User: A tyrosine near the C terminus is the lone aromatic residue at this site on my target, a RelE/StbE family mRNA interferase toxin from a Bdellovibrionota type II toxin-antitoxin system.

The target is: MYKVLETKDVRKSLKKIPVEIQRKYKAWISAVQNGGSENLINFAGFKDKALKGKLRECRASRLNIQYRVIYTEDKMVKEIIVVSVTTHKYEEVIR

The starting minibinder is: DKLIVKSNDSKAILLAIIYWMMSPSEETPEILVIIRNGKTKELDRSKYRSAAEAAEAAGDDVILEVV

The predicted pose of the binder on its target:
């Protein structure tokens, strides 16, 4: 199974978002724990994609129309780091 | 050569560690220097298997917790 890690900042931001989005995030966690980003294909709503540019080591999944999970995935060691859960454009994550 | 990240923002430090560890080795220096709150830490990429392991070595500058 994949190990998923979060920062304190991510945990704080999750407390501030609607509870229905928090539930979708937990479903996302379970999906990636059980097969990494490739398992997200089995759940059409996440629309997972690789990012480009300054965040080219990251991927993004949608929790709904407004919210995104920005994360990295290392398939060699089966580790995922959640960098941000946010409504903002991906370039704002770098700030 | 050294890659230097000077920031008080843990997310900026984490993204620097991710870039440093996950980029091809010929594109990034062997040593990452973290400068935060007047303190300096040096990390050697050869000591870590992953960005998560490197972040753990960064200590209180980047705190990751397993979900």
């Amino acid at each position: 199974m994949y190990k998923v890690l979060e920062t304190k900042d991510v945990r704080k931001s999750l407390k501030k978002i609607p509870v229905e989005i928090q539930r979708k995030y937990k479903a996302w966690i379970s999906a990636v724990q059980n097969g990494g980003s490739e398992n997200l294909i089995n759940f059409a709503g996440f629309k997972d994609k690789a990012l480009k540019g300054k965040l080219r080591e990251c991927r993004a999944s949608r929790l709904n129309i407004q919210y995104r999970v920005i994360y990295t995935e290392d398939k060699m060691v089966k580790e995922i780091i959640v960098v941000s859960v946010t409504t903002h454009k991906y370039e704002e994550v770098i700030r | 050569d050294k890659l230097i990240v000077k920031s008080n923002d843990s997310k900026a430090i984490l993204l620097a560690i991710i870039y440093w560890m996950m980029s091809p080795s010929e594109e990034t220096p062997e040593i990452l220097v973290i400068i935060r709150n007047g303190k300096t830490k040096e990390l050697d990429r050869s000591k870590y298997r992953s960005a998560a392991e490197a972040a753990e070595a960064a200590g209180d500058d980047v705190i990751l917790e397993v979900v």

How do they meet?

Advisor: Every structure and outcome here is computed by a structural model, so each is plausible but unconfirmed by measurement. The binder's first helix lies across target L55, I81 and V83, while its last strand pairs with the target's backbone at V4 and E6.

User: What does V67I do at the binder's tip?

Advisor: V67I is about as likely to bind, by the model. Either residue makes a backbone hydrogen bond with target V4 and rests against V4, E6 and I29, so the extra carbon appears to add little. The start remains the working design.

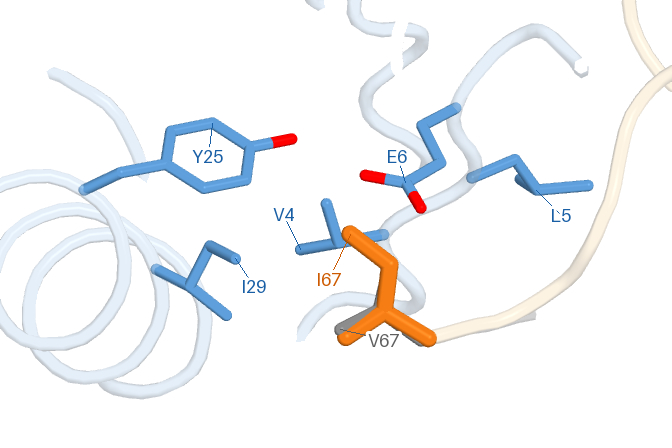
V67I, with the old side chain gray, the new one orange, and target residues including V4, E6 and I29 blue. Only one of the repeated predictions is pictured each time, with dashes for its possible hydrogen bonds; the discussion ignores those that don't recur across predictions.

User: And K11E, in the first helix?

Advisor: K11E is a better predicted binder. Lysine lay against target V83 and V93; glutamate keeps V83 and meets target Y90, forming a hydrogen bond. A carboxylate suits a tyrosine hydroxyl, which may outweigh binder L15 losing touch with target V93. This mutant becomes the working design.

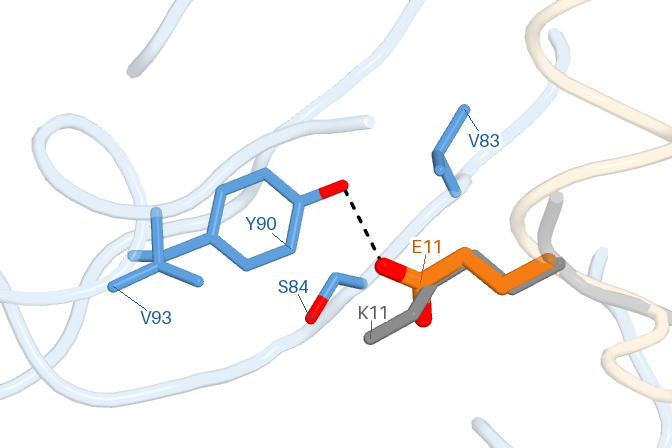
K11E beside target V83, Y90 and V93.

User: What about S10P/I63G, in the first helix and a loop?

Advisor: S10P/I63G is more likely to bind, by the model, and both changes carry forward. Serine had no steady partner, and proline only grazes target D9. Glycine keeps isoleucine's backbone hydrogen bond with target K8. Elsewhere, binder M22 and A52 gain target E57 and E79 respectively, while binder L64 loses target T7 and I81. Proline might steady the helix's start and glycine might relax the loop, but neither can be credited alone.

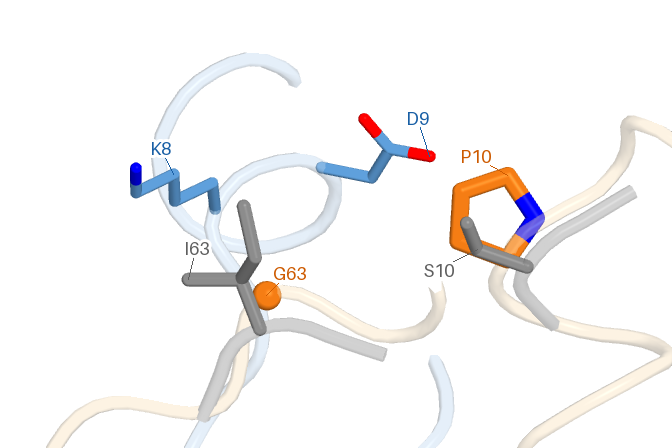
S10P/I63G with target K8 and D9.

User: How does A52S fare in the second helix?

Advisor: A52S is a much poorer predicted binder. Alanine fits against target E79 and I81. Serine hydrogen bonds to E79 and touches target L5 but leaves I81, and binder E56 loses target K3 and L5. This spot probably has little room for more than a methyl group.

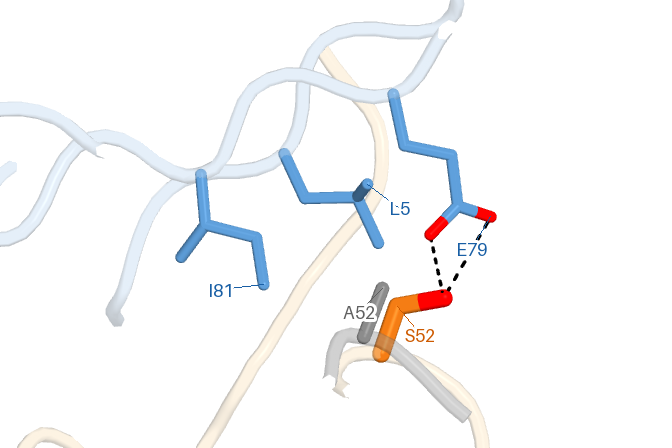
A52S among target L5, E79 and I81.

User: Back in the first helix, what about I18T?

Advisor: I18T is less likely to bind, by the model. Isoleucine spans target E57 and T72, whereas threonine reaches only T72. The smaller, more polar side chain seems to cover this patch less well.

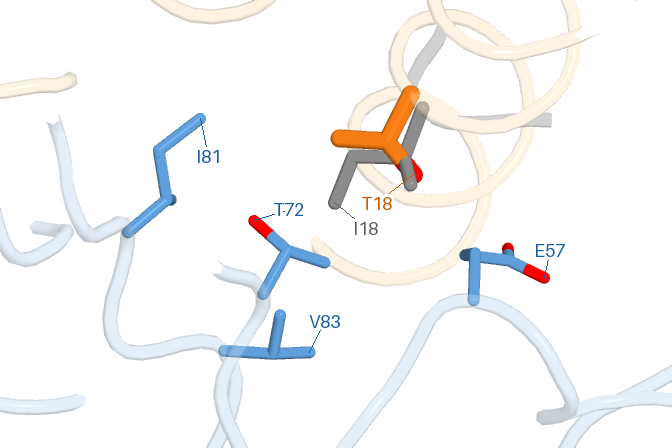
I18T near target E57 and T72.

User: What happens with L64F/E65P in the last strand?

Advisor: L64F/E65P is a far poorer predicted binder. Leucine's packing against target L5 and E6 gives way to a backbone hydrogen bond to target R11. Glutamate had a backbone bond with target E6 and a salt bridge with R11; proline merely rests on L5. Binder G63 also loses its bond to target K8. Proline has no amide hydrogen and could disrupt strand pairing, though this mutant cannot separate the two changes.

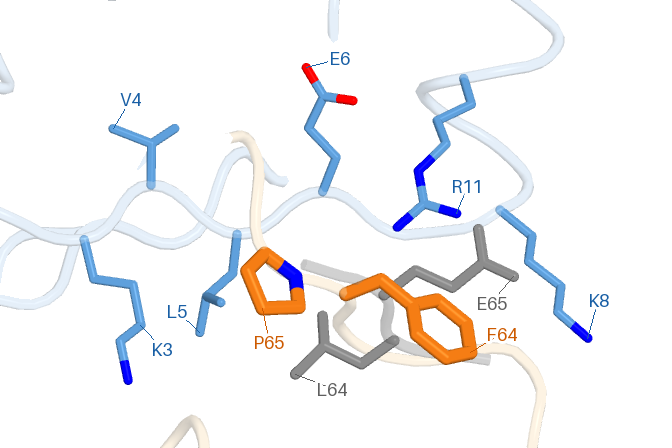
L64F/E65P with target L5, E6, K8 and R11, the old binder superimposed on the new pose.

User: And L14N, in the first helix?

Advisor: L14N is far less likely to bind, by the model. Leucine covers target I81 and V83, but with asparagine the binder cannot be placed reliably. A polar amide is presumably a poor match for that hydrophobic pair.

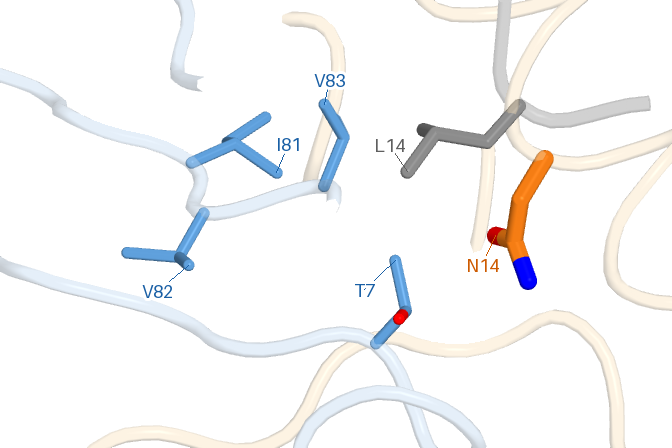
L14N with target T7, I81 and V83.

User: What about L14I there?

Advisor: L14I is also a much poorer predicted binder. Isoleucine touches target T7 instead of I81 and V83, and binder E11, L15 and I18 lose target V83, L55 and E57 respectively. Hydrophobicity alone seems insufficient: branching nearer the backbone may alter how the helix sits.

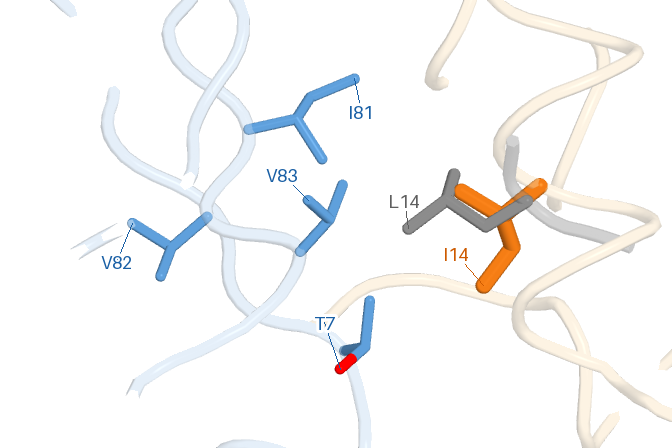
L14I alongside target T7, I81 and V83.

User: How does the loop change S50N do?

Advisor: S50N is much less likely to bind, by the model. Serine hydrogen bonds to target E79, while asparagine only brushes target D74, V77 and E79. Binder A52 also comes away from target E79 and I81, suggesting that the longer side chain unsettles a close fit.

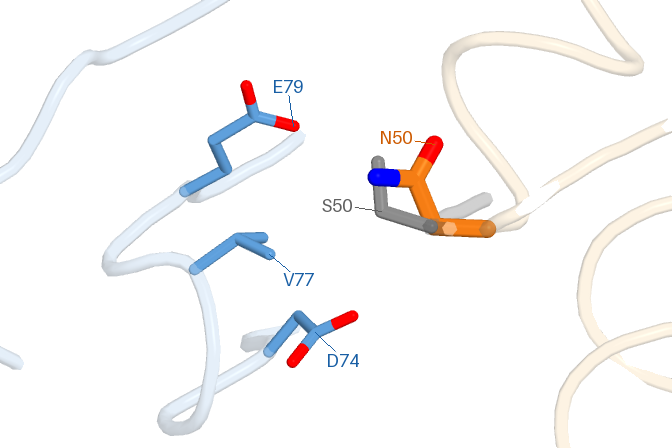
S50N near target D74, V77 and E79.

User: And V66H, in the last strand?

Advisor: V66H is a far poorer predicted binder. Histidine keeps valine's contact with target L5, adding target K3 and a backbone hydrogen bond to target R11. However, binder L14 loses target I81 and V83. Accommodating the ring may cost more valuable packing elsewhere.

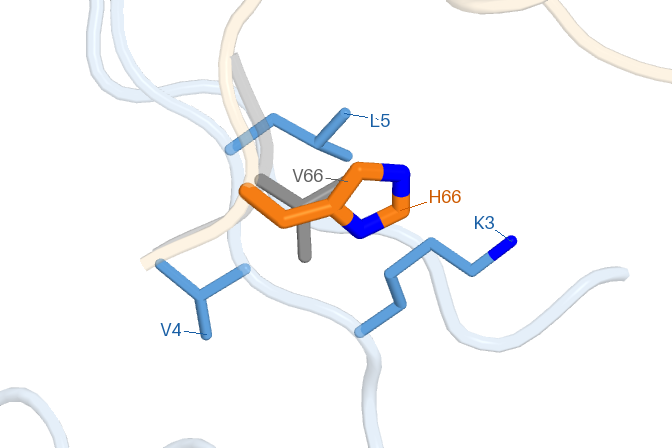
V66H beside target K3, V4 and L5.

User: What does A52Y do?

Advisor: A52Y is far less likely to bind, by the model. Tyrosine keeps target E79 but trades I81 for L5, and binder E56 again loses target K3 and L5. The resemblance to serine supports the idea of a space sized for alanine.

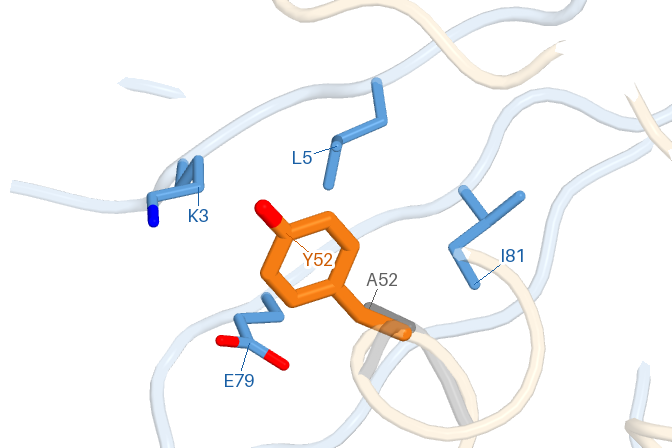
A52Y with target K3, L5, E79 and I81.

User: What about Y19K, in the first helix?

Advisor: Y19K is a better predicted binder and becomes the working design. Tyrosine scarcely reached target R56 and E57. Lysine forms a salt bridge with E57 and a hydrogen bond to the backbone of target K54. These plausibly outweigh its closeness to the positive R56. Binder S23 also settles against E57.

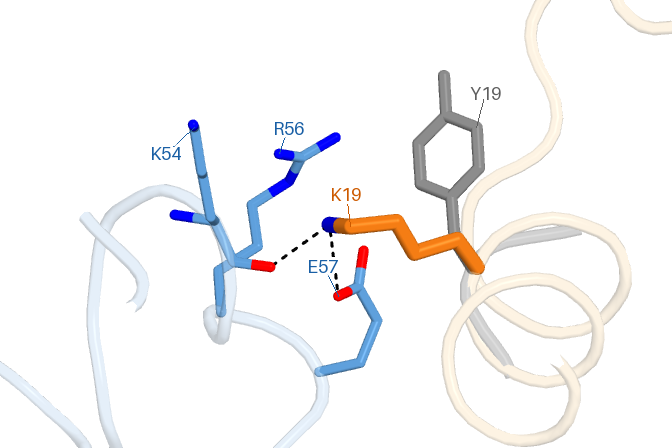
Y19K facing target K54, R56 and E57.

User: And K19R at that position?

Advisor: K19R is about as good a predicted binder. Arginine repeats lysine's interactions with target K54, R56 and E57, adding some packing against E57. Either long, positive side chain appears to serve, and the working design keeps lysine.

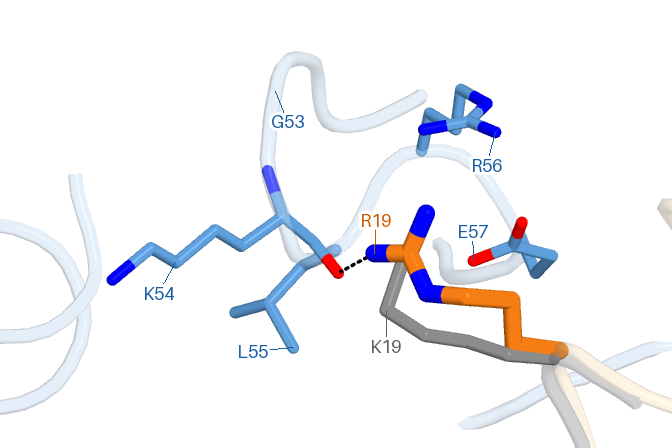
K19R beside target K54, R56 and E57.

User: How does E56W fare in the second helix?

Advisor: E56W is roughly as likely to bind, by the model. Tryptophan retains contact with target L5 but gives up glutamate's salt bridge with target K3, and binder V66 loses L5. That bridge may be dispensable, or the ring may compensate. Glutamate stays.

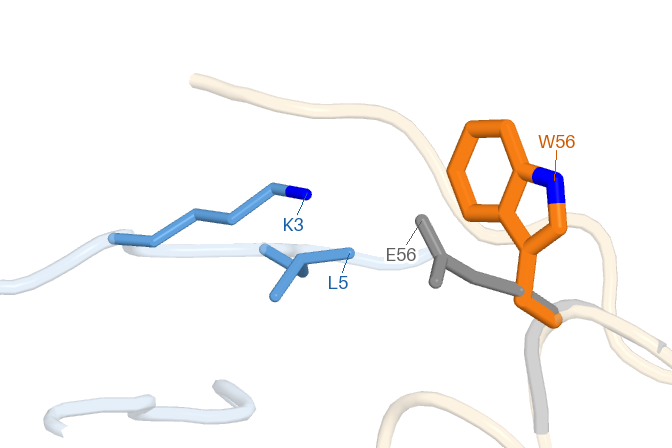
E56W with target K3 and L5.

User: What does L64F do alone?

Advisor: L64F is a much poorer predicted binder. Phenylalanine keeps leucine's contacts with target L5 and E6 and adds T7 and I81. Yet binder E11 loses target V83 and its hydrogen bond to target Y90, so the added bulk may displace the first helix.

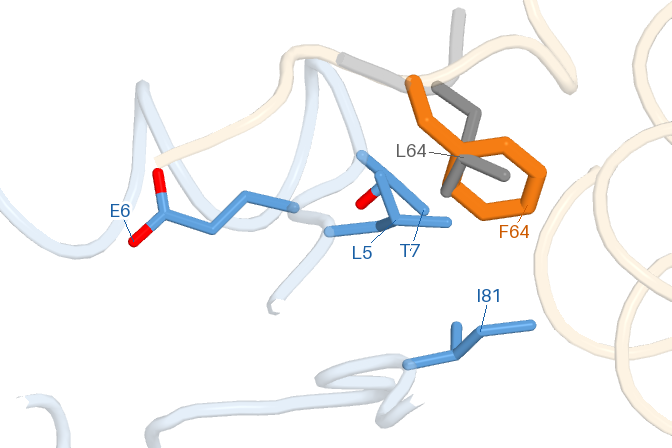
L64F among target L5, E6, T7 and I81.

User: And P10R/L64W?

Advisor: P10R/L64W is much less likely to bind, by the model. Where proline skimmed target D9, arginine forms a salt bridge, though close to the positive target K8. Tryptophan keeps target L5 but exchanges E6 for T7. Binder M22 loses target T72, and binder S23 its hydrogen bond to target E57. Crowding at position 64 would fit the L64F result, but arginine's part is unresolved.

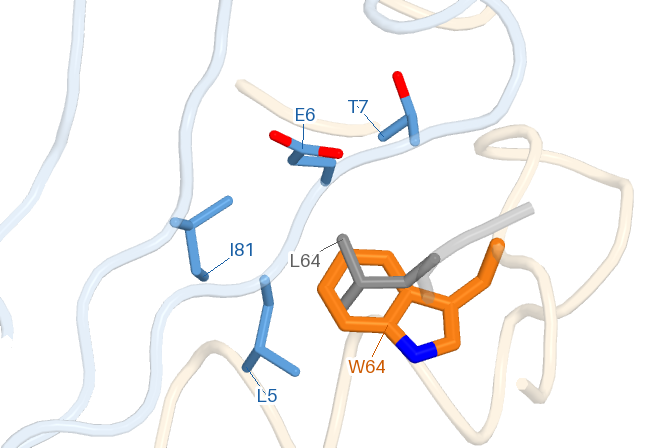
L64W near target L5, E6, T7 and I81.

User: Which design comes out best overall?

Advisor: The working design carrying S10P/K11E/Y19K/I63G, which is a far better predicted binder than the start.

Its sequence is: DKLIVKSNDPEAILLAIIKWMMSPSEETPEILVIIRNGKTKELDRSKYRSAAEAAEAAGDDVGLEVV

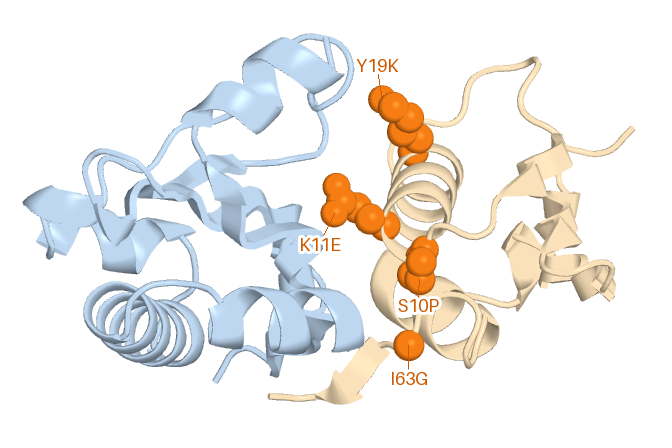
The whole final complex, with the target pale blue, the binder pale orange, and side chains that differ from the start as orange spheres.

User: So what does this target want from a binder?

Advisor: The predictions favor a helix with a hydrophobic center and polar ends. Binder L14, L15 and I18 cover target I81, V83, L55 and T72. On either side, glutamate at binder position 11 meets target Y90, and lysine or arginine at 19 meets target E57. Near target E79, they favor the binder's small S50 and A52. Binder positions 63 to 67 supply backbone hydrogen bonds to target K8, E6 and V4, with leucine preferred at 64 and valine at 66. Proline at 10 and glycine at 63 are supported only as a pair, while 56 and 67 allow some variation.

In the binder, the predictions argue against asparagine or isoleucine at 14, threonine at 18, larger residues at 50 or 52, and aromatic rings at 64 or 66. Proline within the pairing strand is also suspect. A new local contact seems worth little when it pulls the rest of the interface out of place.